Reshaping an antibody against a Rieske domain

The target is a bacterial Rieske domain-containing protein, from a family known for carrying iron-sulfur clusters. The site is mostly loops, with a small patch of strand residues alongside.

Target sequence: MKDGSRLNEVLLIRLESDALAPETRPYAPEGIVAYSAICTHEGCEVSAWRAEAKILECPCHASLFDPRDSARVVSGPARKRLSRLPLKIVDGALVAGGGFSGRVGFQPG

The binder is an antibody Fv, with its heavy chain (HC) and light chain (LC) each numbered sequentially.

Starting design: VH: EVQLVQSGAEVKKPGASVKVSCKASGYTYKDGQFHWVRQAPGQGLEWMGRITDADGETNYAQKFQGRVTMTRDTSISTAYMELSRLRSDDTAVYYCARNTLEYWGQGTLVTVSS VL: QSVLTQPPSVSEAPRQRVTISCSGSSSNIGRYVVHWYQQLPGKAPKLLIYYNNYRPAGVSDRFSGSKSGTSASLAISGLQSEDEADYYCAAWDSSTDGDVFGGGTKLTVL

In silico complex, binder last:
Amino acid sequence: MKDGSRLNEVLLIRLESDALAPETRPYAPEGIVAYSAICTHEGCEVSAWRAEAKILECPCHASLFDPRDSARVVSGPARKRLSRLPLKIVDGALVAGGGFSGRVGFQPG
Amino acid sequence: EVQLVQSGAEVKKPGASVKVSCKASGYTYKDGQFHWVRQAPGQGLEWMGRITDADGETNYAQKFQGRVTMTRDTSISTAYMELSRLRSDDTAVYYCARNTLEYWGQGTLVTVSS
Amino acid sequence: QSVLTQPPSVSEAPRQRVTISCSGSSSNIGRYVVHWYQQLPGKAPKLLIYYNNYRPAGVSDRFSGSKSGTSASLAISGLQSEDEADYYCAAWDSSTDGDVFGGGTKLTVL
Repeated sequence: MKDGSRLNEVLLIRLESDALAPETRPYAPEGIVAYSAICTHEGCEVSAWRAEAKILECPCHASLFDPRDSARVVSGPARKRLSRLPLKIVDGALVAGGGFSGRVGFQPG
Repeated sequence: EVQLVQSGAEVKKPGASVKVSCKASGYTYKDGQFHWVRQAPGQGLEWMGRITDADGETNYAQKFQGRVTMTRDTSISTAYMELSRLRSDDTAVYYCARNTLEYWGQGTLVTVSS
Repeated sequence: QSVLTQPPSVSEAPRQRVTISCSGSSSNIGRYVVHWYQQLPGKAPKLLIYYNNYRPAGVSDRFSGSKSGTSASLAISGLQSEDEADYYCAAWDSSTDGDVFGGGTKLTVL
């Protein structure tokens, strides 16, 4: 579970539901979104959080992702948004509502 | 308090090379980037490129491709920019910047004159 | 010619409001966040606005940023003589695969 689990590493972020893009809301119960922590540029960990602007940053090459809009790229060399893990509430517990929305990380050729 | 301290001013002849250093302090994470931006006298800011701490990957503005080399030594938090085949229109203040151009060095004047 | 276009200069009286425009394209401002830098005479640039409209700690709320379509704007209210500086917009540009600056705008407070 140690090294192999990096590809399953997930960022959970609570946001205001009314700040979410319409396409993001169905996957974000109570404003909680989940994204892969693996940058789509070259697979570095998305390890920086800019709390005031609420922007996710991969510090390797400065790719920025907006969690309110399904982690779309808002700066830097990444070309694809982070993969989304849809969430739902089942019996009062927050659970995954399915698998990641796309392939995790960099997509080799 | 992040600080970037650059090497001192240089005077060079056309055709020579210059290497400017930039030492960063006051931050705690090892992964980030250094950017280099220059400003000719009376002119605007011109992005030259960046280098990534983690893997040393560089991305150069097309104008400088083939003449610029950016390197770094993460053990001393220092980045270097070397510009070769200098021309008089390379006279400028050269700035380093950290992260997404958030923190800036004091600038290094490079004068190219014959 | 700068990838991002700014007016070369603007001027306005003290205590008034001025705006500085920054025009780009779908490969930069239309897709990516905009930053603004203030450069006082003889000094290094300083981050003034980031991610379109956020201010770093220590930057007065007289400074504000906005973005619409492929254009961005910096607004400065309550103008003071110490606001005299050059102002630059910046953004990522996917067509050149790098950061780009506007040509800069010199603000004069008359």

All structures and binding effects here are computed, and none has been tested experimentally. Each step modifies the parent sequence, the best design so far.

We begin with LC Y50M and LC Y51F. Y50 grazes target E52 and A53, while Y51 rests on target R50, A53, I55 and L64. Once both are adopted, the antibody is predicted to bind about as before. M50 brushes target R50 and F51 keeps the same neighbors, suggesting that the ring matters more than its hydroxyl.

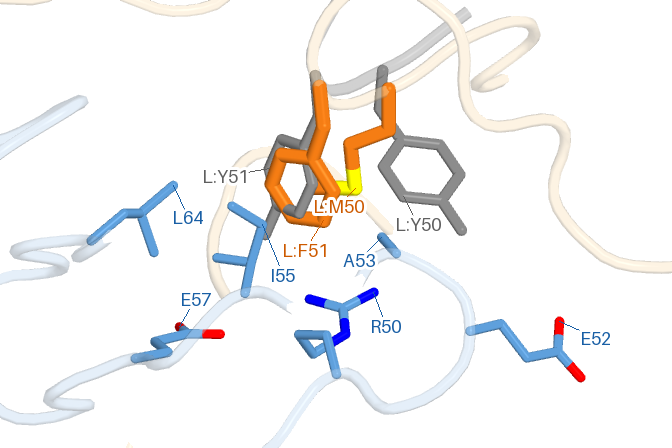
LC Y50M and Y51F near target R50, A53, I55 and L64, with old side chains gray, new ones orange and target residues blue. Throughout, dashed lines are the polar contacts of just the one model drawn; the text follows the consensus of the predictions, so the two can differ.

LC D97K reverses a charge that forms a salt bridge with target R79. The mutant is expected to bind less avidly than the parent sequence. Lysine finds no lasting partner, and placing a positive charge near an arginine is probably unfavorable.

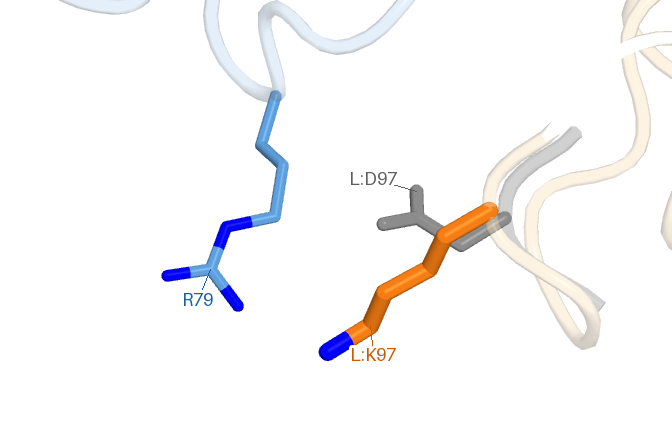
LC D97K beside target R79.

HC E57P replaces a glutamate that hydrogen-bonds to target H61 but sits near the similarly charged target E42. The predicted result is a large loss in binding. No reliable bound arrangement emerges, perhaps because proline distorts this loop's backbone.

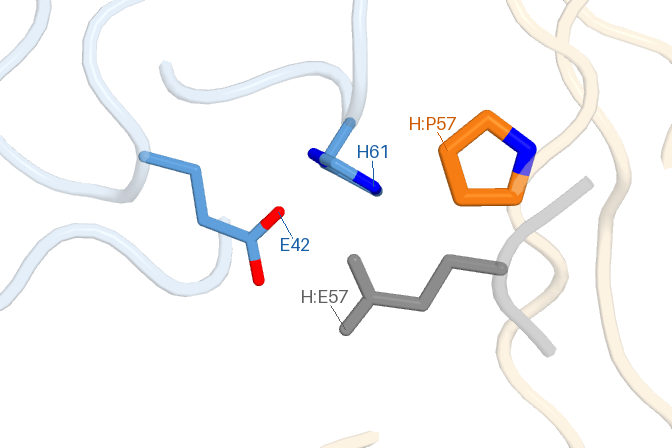
HC E57P with target E42 and H61.

HC E57K changes the same glutamate, together with HC Y29S at a position without steady target contact. With both in place, the antibody roughly matches the parent sequence in predicted binding. S29 stays uninvolved, and K57 forms a salt bridge with target E42, which may merely offset the lost bond to H61.

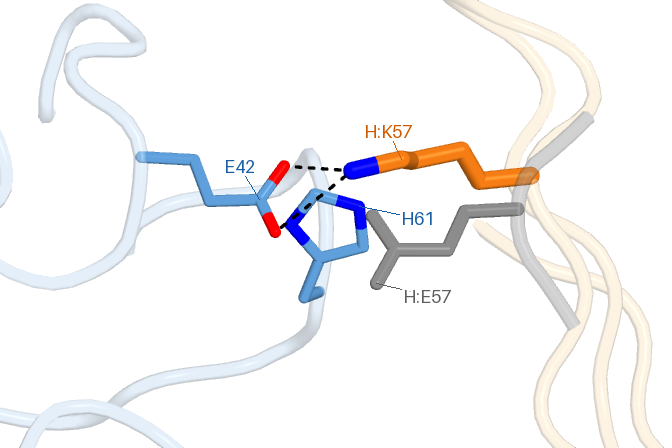
HC E57K with target E42 and H61.

LC Y32S shrinks a tyrosine lying against target V74 and S75. This variant is predicted to bind far less strongly. The model cannot place it with confidence, and serine may be too short to cover that stretch of loop.

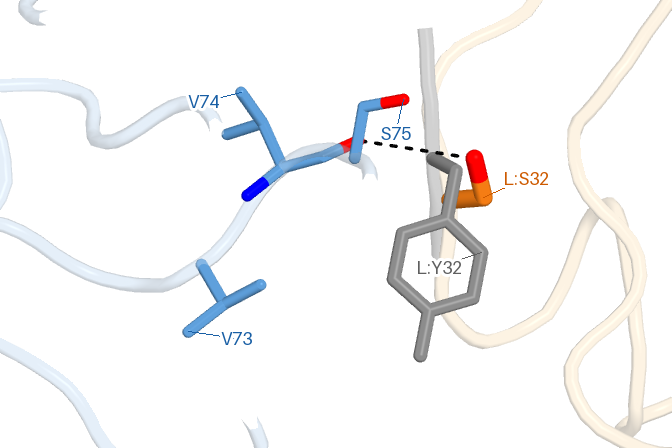
LC Y32S beside target V73, V74 and S75.

Next come LC Y54D and LC W92G. Y54 leans on target E52 and A53, while W92 covers target S75, G76 and P77 and hydrogen-bonds to the G76 backbone. Once both are adopted, modeled binding is much looser, with no dependable docking. Losing either ring could be responsible, as could putting an acid near E52.

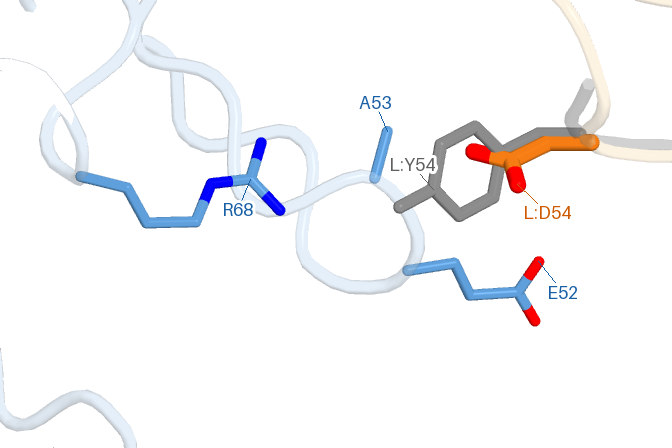
LC Y54D overlaid on the parent's pose, with target E52, A53 and R68.

HC D31L and LC D97N remove two acids, one resting on target P59 and the other paired with target R79. The mutant is expected to bind more avidly, and it becomes the parent sequence. L31 stays against P59, while N97 only skims target P77. Leucine may suit the nonpolar proline ring better, but the two effects cannot be separated.

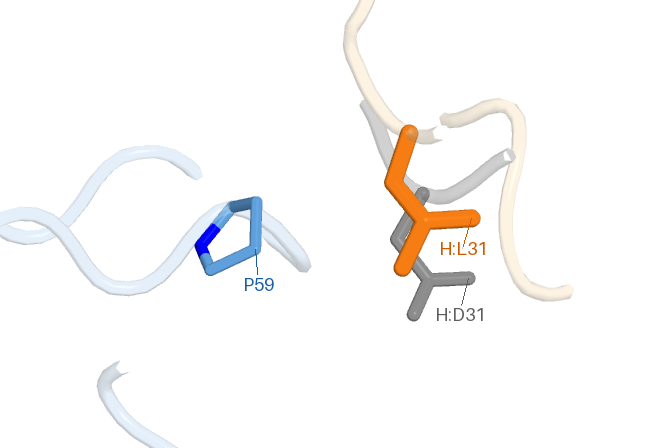
HC D31L against target P59.

HC N99D alters a residue that brushes target R50, and LC W92F trims the tryptophan covering target S75 through P77. The pair gives a predicted binding loss. D99 has no steady contact, and F92 keeps G76 and P77 but gives up S75 and the backbone hydrogen bond. Phenylalanine lacks tryptophan's ring NH, a plausible cause, though D99 may contribute.

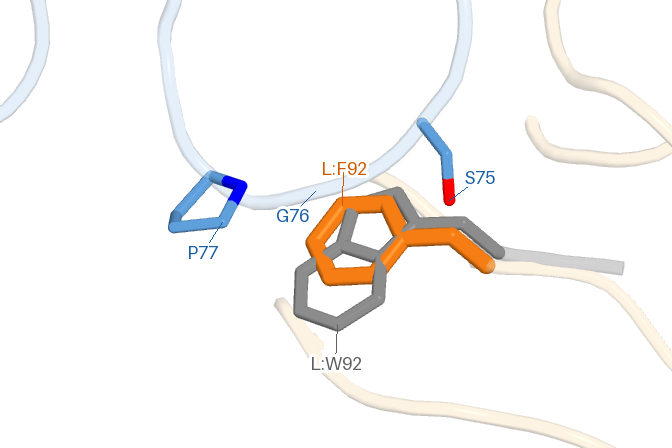
LC W92F with target S75, G76 and P77.

HC A54H enlarges an alanine that only just reaches target C60. With it in place, the antibody is predicted to outperform the parent sequence, so the substitution is kept. Histidine lies against both target C44 and C60, apparently filling space that alanine leaves empty.

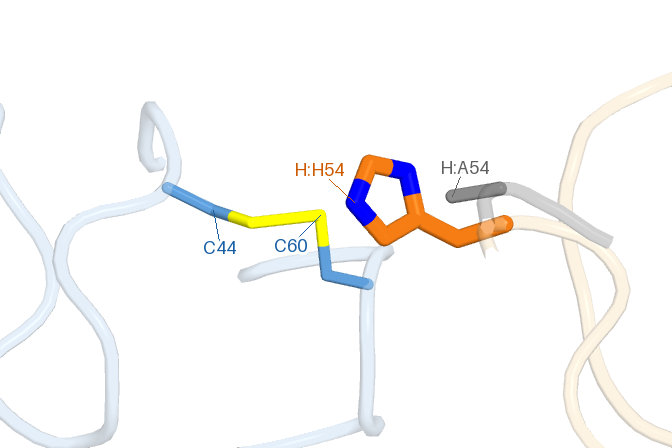
HC A54H with target C44 and C60.

HC T52I replaces a threonine that now sits against target H61. The variant is predicted to bind less strongly. Isoleucine still touches H61, but HC Q33 loses its hydrogen bond to the target P59 backbone and HC H54 loses target C44. The extra bulk may be displacing its neighbors.

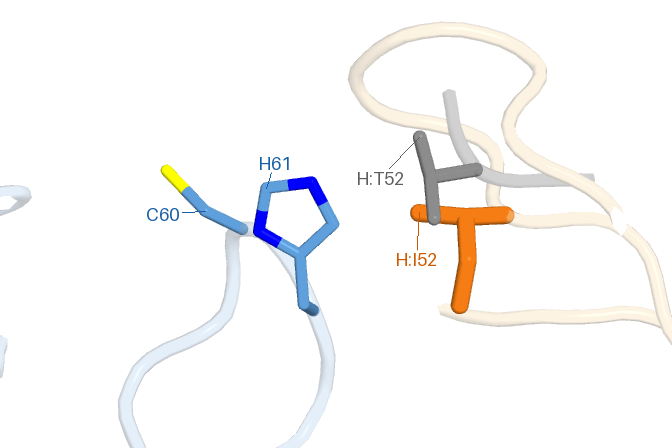
HC T52I near target C60 and H61.

LC Y32S returns on the updated parent sequence, where the tyrosine still covers target V74 and S75. Once it is adopted, expected binding is again much looser. Serine touches only S75, and HC R50, D55 and E57 all lose interactions with target H61. Leaving V74 less covered may shift the whole antibody.

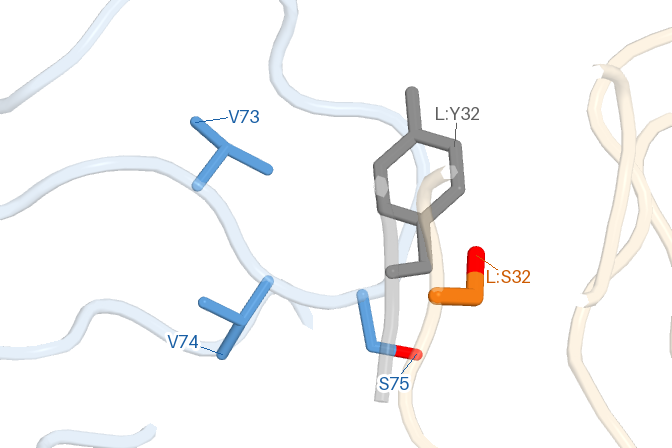
LC Y32S with target V73, V74 and S75.

LC R31Y changes a residue whose backbone hydrogen-bonds to target R72. The mutant is expected to bind about as avidly as the parent sequence, which stays. Tyrosine keeps the bond, as is natural for a main-chain contact.

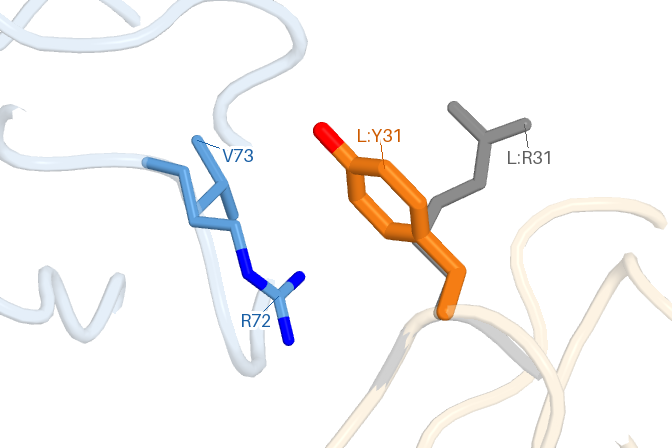
LC R31Y beside target R72 and V73.

LC Y51R puts a charge in place of the ring on target R50, A53, I55 and L64. The computed result is a steep loss in binding, with no trustworthy pose. Arginine likely suits neither the hydrophobic patch nor the positive R50, whereas phenylalanine preserved the packing.

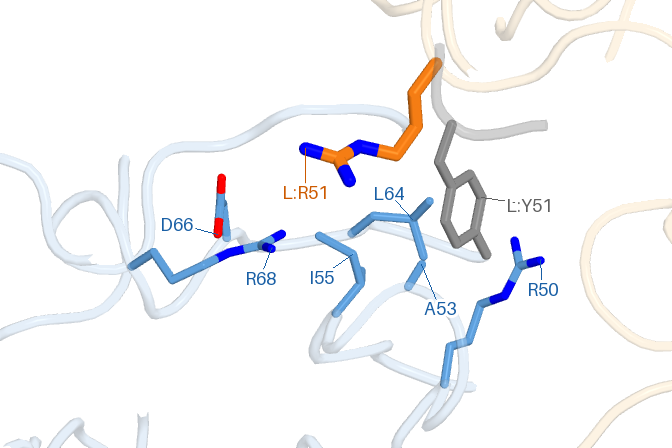
LC Y51R among target R50, A53, I55, L64, D66 and R68.

HC L31K, HC T52S and LC Y32Q arrive together, replacing residues that touch target P59, H61, and V74 and S75, respectively. With all three in place, the antibody outperforms the parent sequence in predicted binding and takes over that role. K31 makes no steady contact, but S52 hydrogen-bonds to the target C60 backbone, as does HC Q33. Q32 keeps V74 and bonds to the S75 backbone. These polar contacts may explain the gain, though this step cannot divide the credit.

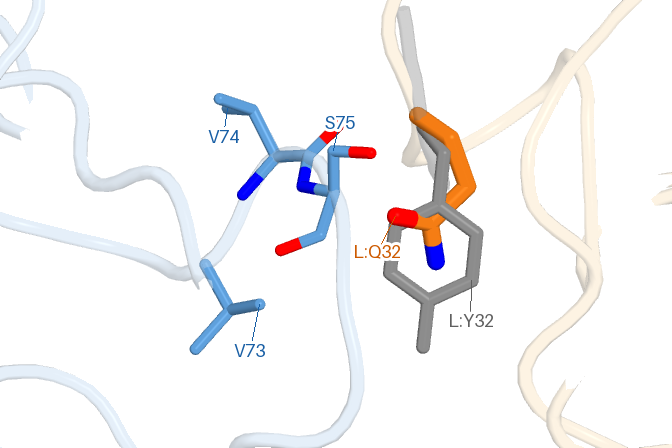
LC Y32Q with target V73, V74 and S75.

HC K31L, HC Q33V and LC N97D follow. K31 has no stable partner, Q33 bonds to the target P59 and C60 backbone and touches H61 and A62, and N97 grazes target P77 and R79. The variant is predicted to bind about as strongly and is not kept. L31 skims P59, V33 retains only H61, and D97 restores the R79 salt bridge, so gains and losses may cancel.

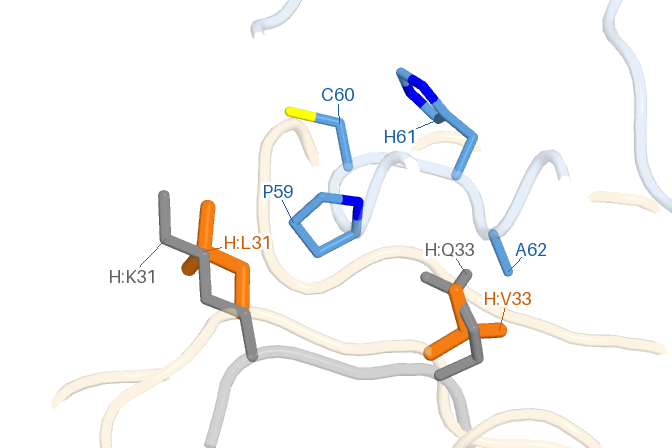
HC Q33V and K31L with target P59, C60, H61 and A62.

HC K31L and HC T100N change two residues without steady contacts, while LC Q32Y replaces the glutamine holding target V74 and S75. Once these are adopted, the antibody is expected to bind more loosely. L31 meets target P59 and N100 meets target A62. Y32 covers V74 and S75 without the backbone hydrogen bond, a possible cause, although several HC contacts also shift.

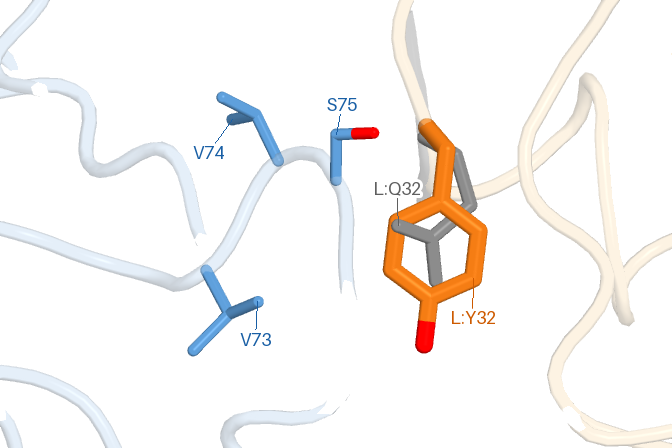
LC Q32Y beside target V73, V74 and S75.

HC K31L and HC T100N are then made alone, again replacing residues with no steady partners. This mutant is predicted to bind about as avidly as the parent sequence, which stays. L31 brushes target P59 and C60, and N100 brushes target E57 and A62. Comparison with the previous step points to LC Q32Y as the source of that predicted loss.

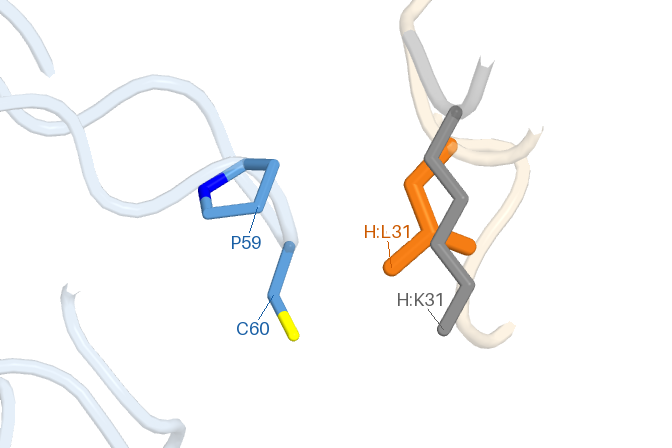
HC K31L near target P59 and C60.

The best design overall carries HC D31K, T52S and A54H with LC Y32Q and D97N, and is predicted to bind far better than the starting antibody.

Final design: VH: EVQLVQSGAEVKKPGASVKVSCKASGYTYKKGQFHWVRQAPGQGLEWMGRISDHDGETNYAQKFQGRVTMTRDTSISTAYMELSRLRSDDTAVYYCARNTLEYWGQGTLVTVSS VL: QSVLTQPPSVSEAPRQRVTISCSGSSSNIGRQVVHWYQQLPGKAPKLLIYYNNYRPAGVSDRFSGSKSGTSASLAISGLQSEDEADYYCAAWDSSTNGDVFGGGTKLTVL

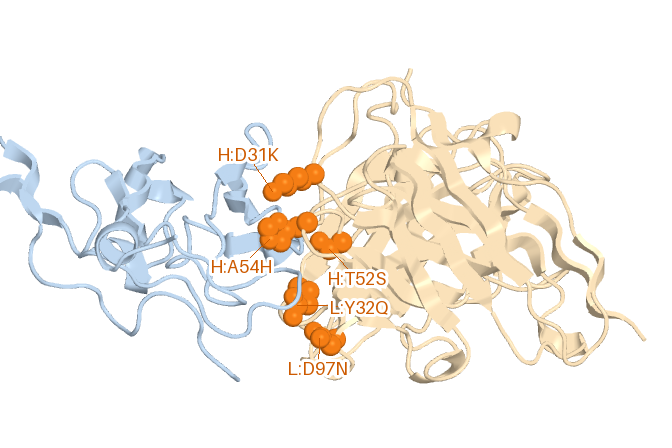
The final complex, with the target pale blue, the antibody pale orange and side chains that differ from the start as orange spheres.

For this target, the predictions favor three areas of contact. Around target C44 and P59 through H61, they favor histidine at HC 54 for packing and a small hydroxyl side chain at HC 52. HC Q33, R50 and D55 add hydrogen bonds there, though Q33 may be replaceable. Along target R72 through P77, they favor glutamine at LC 32, long enough to reach V74 and able to bond to the backbone, and probably tryptophan at LC 92, with LC 31 and 33 supplying main-chain bonds. Over target A53, I55 and L64, they favor an aromatic ring at LC 51, with LC Y54 packing nearby.

Salt bridges to target E42 and R79 appear optional, and position 31 on either chain seems tolerant. The predictions argue against proline at HC 57, isoleucine at HC 52, serine at LC 32, positive charge at LC 51 or 97, and stripping the rings from LC 54 and 92 together.